Client: The target is NADH-quinone oxidoreductase subunit NuoE, from the Terrabacteria group.

Target sequence: MKTQMKKELSPEVVAVEKHGAERSHLIRILHEVQREYNYLPEKALRNIAAMMDISLVDVYGVATFFRSFSLEPKGKHMVTCCMGTACHVRNSGGVLDEAKRHLGIEPGETTGDMLFSLETVNCLGACALGPVVVVDDKYYGEMTPARVRKVLKKVAEEEGRGQDDQD

Starting minibinder: SESEEEILERMEKIQELVFELIERLRNAGGNDKEIIAIIRALRQMDFEEFLKAFEDPEELLEIFRRFLRN

In silico complex, binder last:
């Protein structure tokens, strides 16, 4: 019962209790909430605004300004395909097409199992190694359609191994 | 290289500027959706440009008007 009640406290309530309700702590509260939900749900942001006695625009403004926050559900793994001019000449379009096909989503979308989100960027500062794909924080250069498929398949397999005992 | 704590402390100072920007944009007649759209656009700016715009109310208003046109 005590453990059950603790687990039912929302991440935002826990974060506000931990850091305090002063608005100066908002960024830390948002980071902890995002760690638990993998994004910032609207309901959580409304609860934060109420608990901290600040406007919802204040909360959304901070959450929008800092790129580390996501206001939409994101997959556990972020896949970013570089579409810069140098990468494009080396067929980054074909790499992106294979990522879309393998994941079954368009850029800006997330897979139904919530494992992957897909994005594009115009420059990663690593175009000499292009085509470049980033998965989470790991850079993959000289990508081909076959290589991106292998990377994504390997990441998915590692998640499946970690979750086999949960069925 | 900065530690995670030093990064968070710098972000906390920046968030106070964001709170003040929101108040100024609201006082200039922006509604909630317009204010958020401007903030989203401003995160594309270089940090030094952001600080300069924050210190000049007329530059903030011009940024506000420019983004509302688009």
């Amino acid at each position: 019962m005590k453990t059950q009640m603790k687990k039912e406290l929302s991440p935002e309530v826990v974060a506000v209790e931990k850091h305090g309700a002063e608005r100066s702590h908002l960024i830390r509260i948002l980071h902890e909430v995002q760690r638990e939900y993998n994004y910032l749900p609207e309901k959580a942001l409304r609860n934060i605004a109420a608990m901290m006695d600040i406007s919802l625009v204040d909360v959304y403004g901070v959450a929008t300004f800092f790129r580390s926050f996501s206001l939409e559900p994101k997959g556990k793994h972020m896949v970013t395909c570089c579409m810069g001019t140098a990468c494009h000449v080396r067929n980054s379009g074909g790499v992106l097409d294979e990522a879309k096909r393998h994941l079954g989503i368009e850029p800006g979308e997330t897979t139904g199992d919530m494992l992957f989100s897909l994005e594009t960027v115009n420059c990663l500062g690593a175009c000499a190694l292009g085509p470049v794909v980033v998965v989470d924080d790991k850079y993959y250069g000289e990508m081909t359609p076959a290589r991106v498929r292998k990377v994504l398949k390997k990441v998915a397999e590692e998640e499946g191994r970690g979750q086999d005992d949960q069925d | 290289s900065e530690s995670e704590e030093e990064i968070l402390e710098r972000m906390e100072k920046i968030q106070e500027l964001v709170f003040e920007l929101i108040e100024r944009l609201r006082n200039a007649g922006g509604n909630d959706k317009e204010i958020i759209a401007i903030i989203r656009a401003l995160r594309q700016m270089d940090f030094e440009e952001f600080l300069k715009a924050f210190e000049d109310p007329e530059e903030l208003l011009e940024i506000f008007r420019r983004f509302l046109r688009n």

Consultant: All structures and outcomes here are computed predictions, with nothing measured in a lab.

Client: What does M11F+Q15M, in the binder's first helix, do?

Consultant: The predicted effect is negative, so the starting design remains the reference. F11 keeps the target's F66 but loses its I27. M15 touches more of the target, yet cannot make glutamine's hydrogen bonds to the S24 and I27 backbone. Either edit could be responsible.

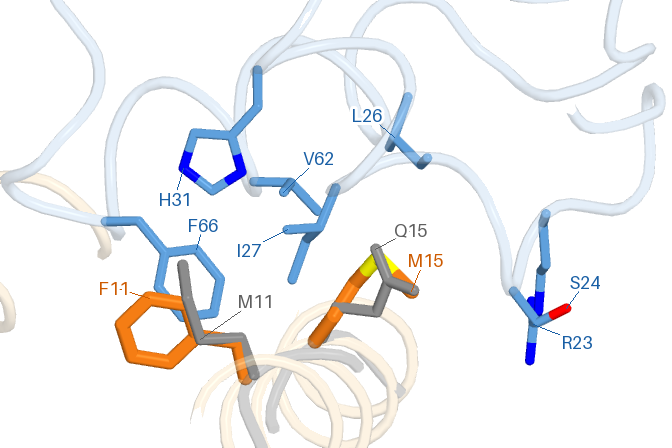
Q15M and M11F near target S24, I27 and F66, with old side chains gray, new ones orange and target residues blue. Throughout, dashed lines are the polar contacts of just the one model drawn; a bond that most other predictions lack is treated as absent in the text.

Client: And E12K+F19Y, on the same helix?

Consultant: This mutant is predicted to bind more weakly. Reversing the charge at position 12 removes a salt bridge to target R28, and the binder's E5 loses its bridge there too. Y19 keeps phenylalanine's contacts and adds a hydrogen bond to the target's R23 backbone, making lysine the likelier cause.

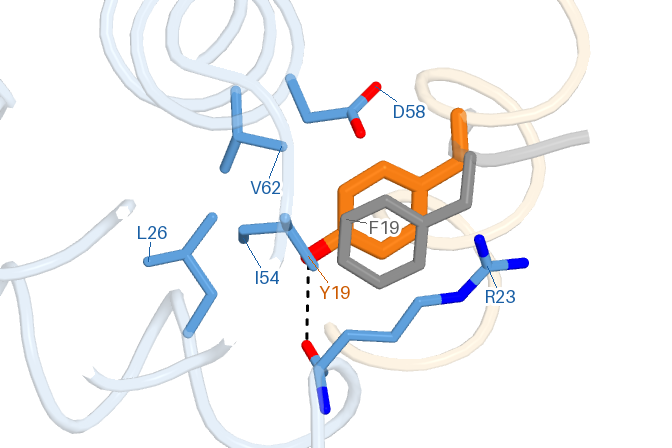
F19Y among target R23, L26, D58 and V62.

Client: What about E9H+F19H?

Consultant: The modelled interaction gets much weaker. Position 9 hardly engages the target either way. H19 hydrogen-bonds to target R23 and D58 but gives up packing against L26 and V62, suggesting that this site needs a hydrophobic ring.

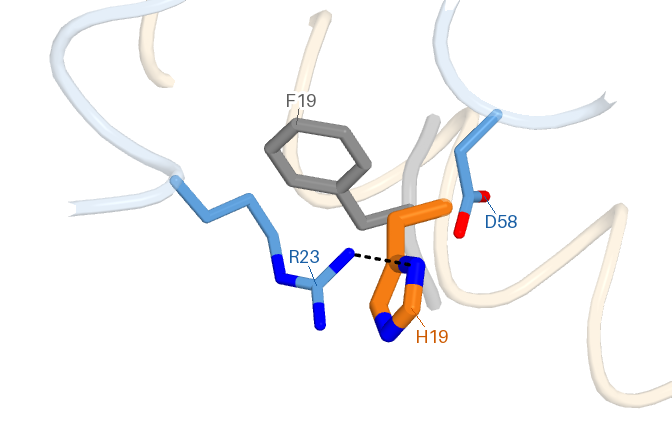
F19H beside target R23 and D58, with the old binder overlaid on the new pose.

Client: How does R26K+I39M fare, spanning the first and second helices?

Consultant: It outperforms in silico and becomes the reference. Where arginine only grazed the target, K26 hydrogen-bonds to S55 and pairs its charge with D58. The flexible M39 covers target G61, T64 and F65, as isoleucine did. The new polar contacts may explain the gain, but neither edit is tested alone.

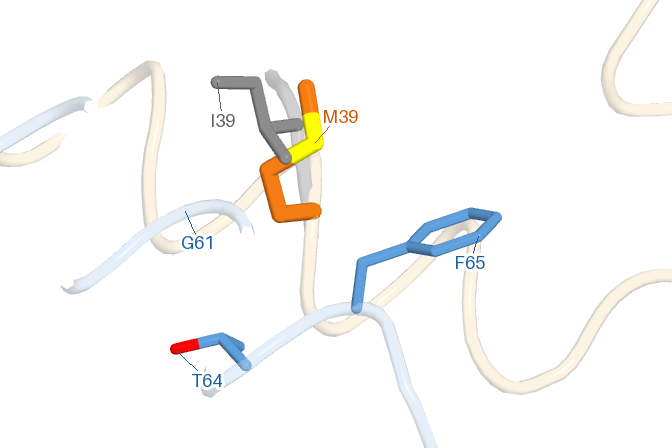
I39M against target G61, T64 and F65.

Client: What happens with E12W+I22Q, in the first helix?

Consultant: It is predicted to destabilize the complex greatly. W12 still leans on target R28 but cannot form a salt bridge. Q22 replaces nonpolar contact at target G61 with hydrogen bonds to that backbone and D58, which may not repay the cost of burying an amide.

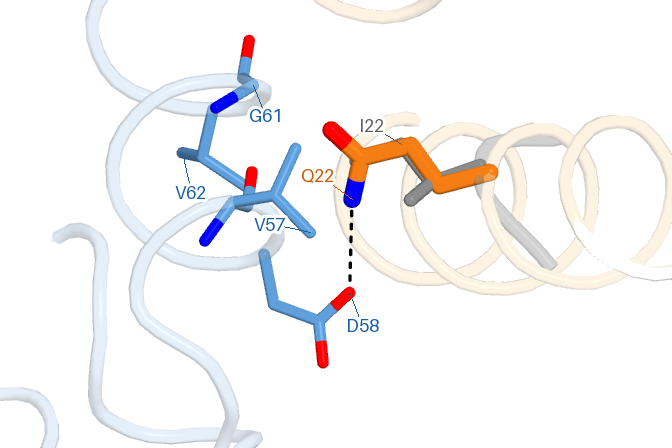
I22Q near target D58 and G61.

Client: And E4L+E16L, along that helix?

Consultant: Predicted binding is essentially unchanged, and the reference stays. E4's hydrogen bond to target H31 and E16's salt bridge to target R23 disappear, and neither leucine finds a lasting partner. Those polar contacts appear dispensable.

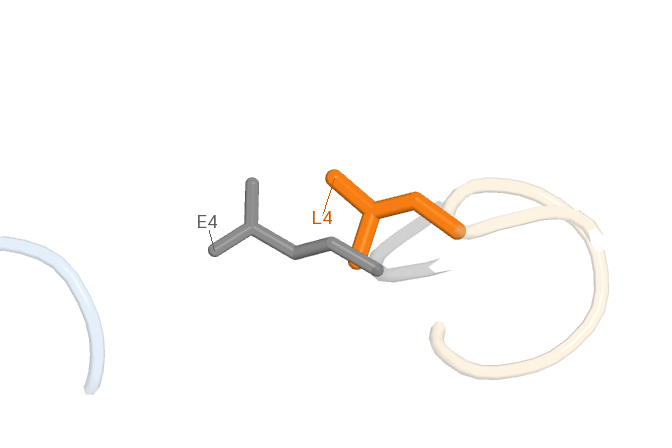
E4L, with the old binder overlaid on the new pose and no target residue close enough to draw.

Client: What if E12Y is paired with the second helix's L42V?

Consultant: E12Y+L42V underperforms in silico. Tyrosine hydrogen-bonds to target R28, but the salt bridges from the binder's E12 and E5 are gone. The smaller V42 still meets target F65, so lost charge pairing is a plausible cause.

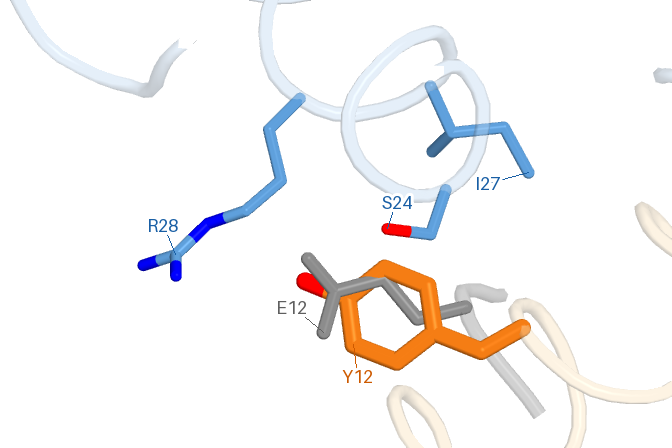
E12Y beside target S24, I27 and R28.

Client: How about E5N+I22A, both in the first helix?

Consultant: The predicted effect is strongly negative. N5 reduces a salt bridge with target R28 to a hydrogen bond. A22 no longer reaches target G61, and the binder's M39 loses target F65. Isoleucine's bulk may support the packing here.

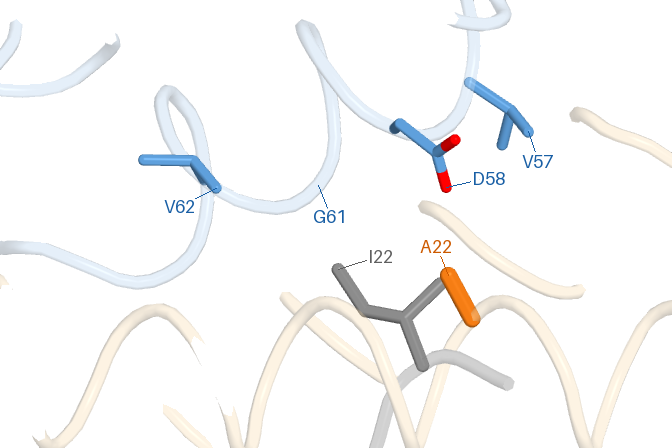
I22A facing target V57, D58, G61 and V62.

Client: And Q15W+R40Q?

Consultant: The modelled interaction gets weaker. Q40, in the second helix, retains contact with target T64. W15 lies against target R23, S24 and I27 without glutamine's backbone hydrogen bonds, while the binder's F19 loses target L26 and V62. The large ring may crowd its neighbor.

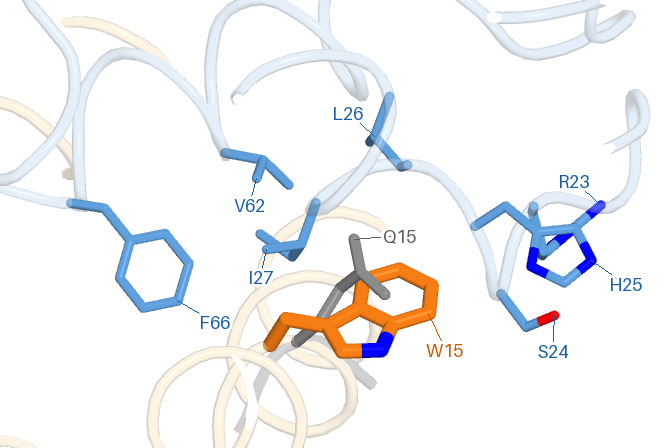
Q15W among target R23, S24, L26 and I27.

Client: What comes of Q15H+V18M+I22F+M39F?

Consultant: This mutant is predicted to bind far more weakly. H15 trades its backbone hydrogen bonds for one to target D58, while M18 keeps valine's partners. F22 shifts from target G61 to V57, and F39 loses target G61 and T64, only brushing F65. Rings may fit poorly against this target helix, though the edits cannot be separated.

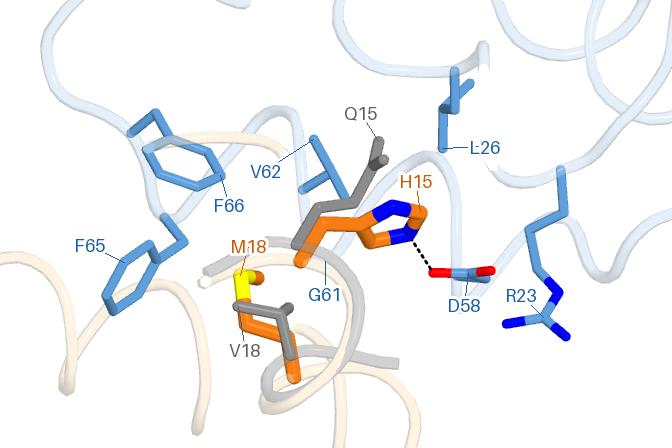
Q15H and V18M near target D58, V62, F65 and F66.

Client: What about M11E+Q15L?

Consultant: It is predicted to stabilize the complex, and both edits join the reference. E11 maintains contact with target I27 and F66 while its carboxylate hydrogen-bonds to H31 and S68. L15 gives up backbone hydrogen bonds but rests against target S24, I27 and V62, a largely nonpolar patch that plausibly suits leucine.

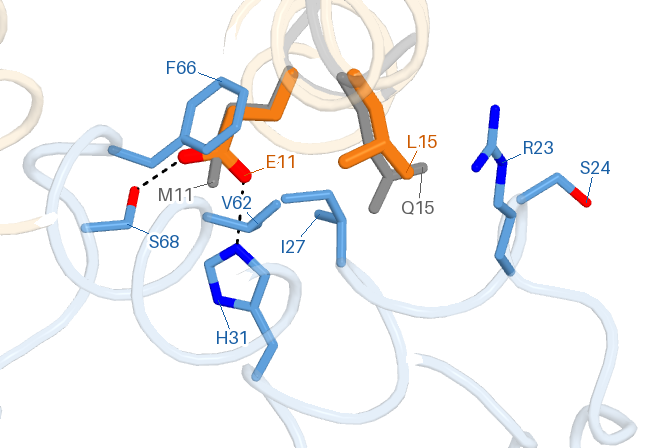
Q15L and M11E with target I27, H31, V62 and S68.

Client: And I14V+R43D, in the first and second helices?

Consultant: The predicted effect is negative. V14 still touches target F66. D43 keeps the main-chain hydrogen bond to target R67 but loses arginine's bond to the T64 backbone, probably because aspartate is short and cannot donate one.

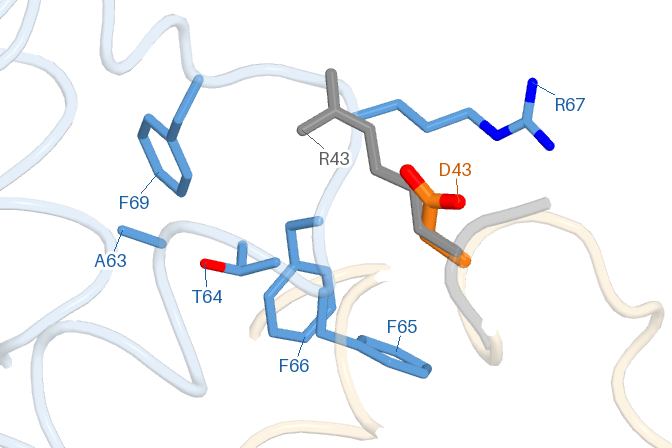
R43D near target T64, F65 and R67.

Client: How does I14M+I36L+Q44Y+E55N do, with edits on all three helices?

Consultant: It is predicted to bind more tightly and becomes the reference. The longer M14 reaches target F65 as well as F66. L36 keeps target V57 and Y60 but leaves T64, Y44 only skims target R67, and N55 has no lasting contact. The binder's R43 also gains a hydrogen bond to the F66 backbone. No single edit can take the credit.

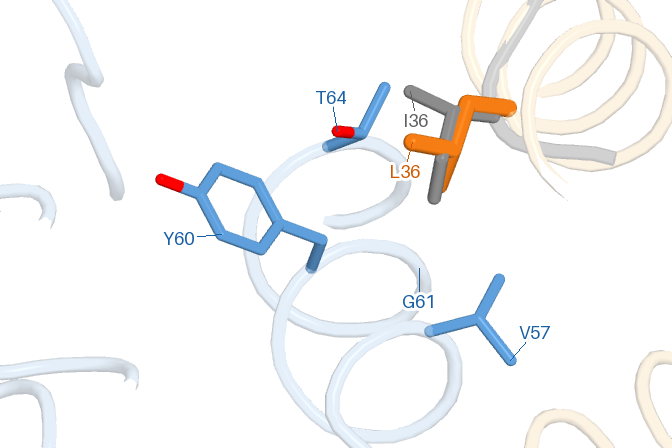
I36L beside target V57, Y60 and T64.

Client: What does E11Q+R43D do?

Consultant: It underperforms by a wide margin in silico. Q11 preserves glutamate's contacts. D43 gains a salt bridge to target R67 but forfeits arginine's side-chain hydrogen bonds to the backbone of T64, F66, R67 and F69, which seem to matter more.

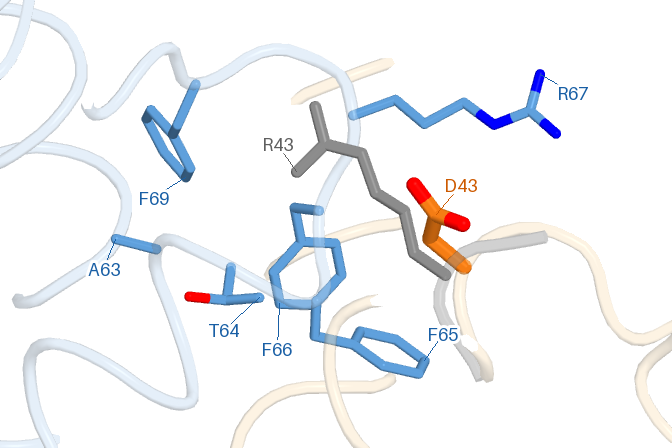
R43D with target T64, F66, R67 and F69.

Client: And E12R+R43K?

Consultant: The modelled interaction gets far weaker. R12 loses the salt bridge to target R28. K43 stays positive but lacks arginine's backbone network, suggesting that charge alone cannot replace the branched guanidinium group. The binder's E11 also loses its bonds to target H31 and S68.

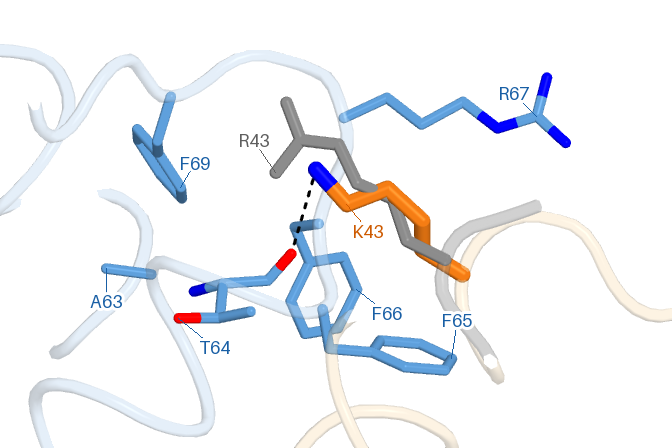
R43K with target T64, F66, R67 and F69.

Client: What about L8E+E11D+F19I+F50S?

Consultant: It is predicted to destabilize the complex severely. E8 moves from target R28 to H31, and the shorter D11 bonds to target S68 but no longer H31. I19 retains only target R23, while S50, in the third helix, loses target F65. Lost aromatic packing probably contributes.

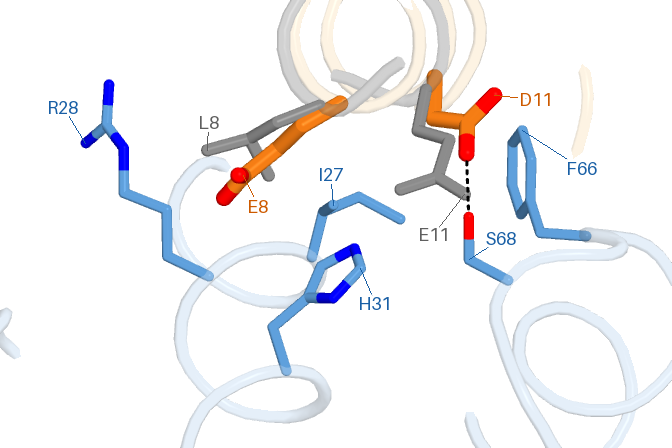
E11D and L8E near target R28, H31 and S68, with the old binder overlaid on the new pose.

Client: And E11N+L15I+I35V+L42Y?

Consultant: The predicted effect is strongly negative. N11 loses the hydrogen bonds to target H31 and S68, perhaps for lack of reach. I15 exchanges target S24 for L26. In the second helix, V35 nearly loses target V57, while Y42 stays on F65. The cost may be shared.

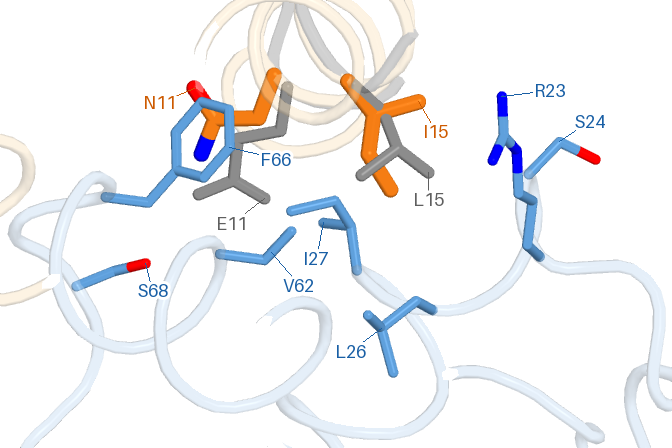
L15I and E11N near target L26, I27 and S68, with the old binder overlaid on the new pose.

Client: Which design comes out best overall?

Consultant: The one carrying M11E+I14M+Q15L+R26K+I36L+I39M+Q44Y+E55N. It far outperforms the start in silico, and its interface is predicted with confidence.

Final sequence: SESEEEILEREEKMLELVFELIERLKNAGGNDKEILAIMRALRYMDFEEFLKAFNDPEELLEIFRRFLRN

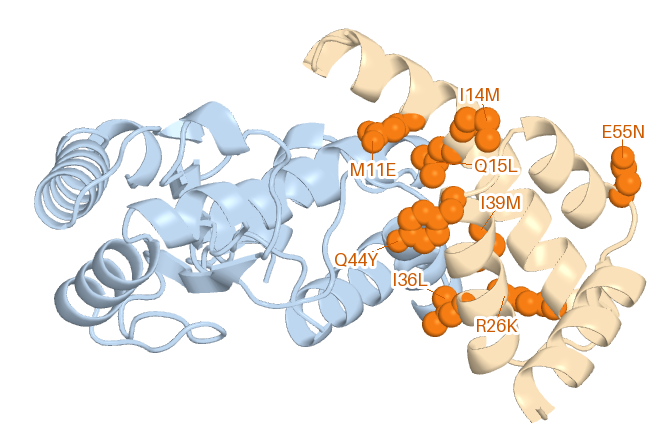
The final complex, with the target pale blue, the binder pale orange and side chains that differ from the start as orange spheres.

Client: So what does this target want from a binder?

Consultant: The predictions favor a hydrophobic center with polar anchors around it. On the binder's first helix, M14, L15, V18, the aromatic F19 and I22 cover the target's L26, I27, G61, V62, F65 and F66. From the other helices, I35 and L36 meet target V57, while M39, L42 and F50 gather around target F65.

The favored anchors are a long hydrogen-bonding side chain at 11 for target H31 and S68, glutamate at 12 for target R28, lysine at 26 for target S55 and D58, and arginine at 43 for the target backbone from T64 to F69. Binder positions 4 and 16 appear tolerant.

Because the edits come in groups, these preferences are inferences. The predictions argue against removing the acid at 12, replacing arginine at 43, shortening 11, giving up phenylalanine at 19, putting rings at 15, or making 22 tiny, polar or aromatic. New hydrogen bonds do not seem to compensate when the hydrophobic center loses its packing.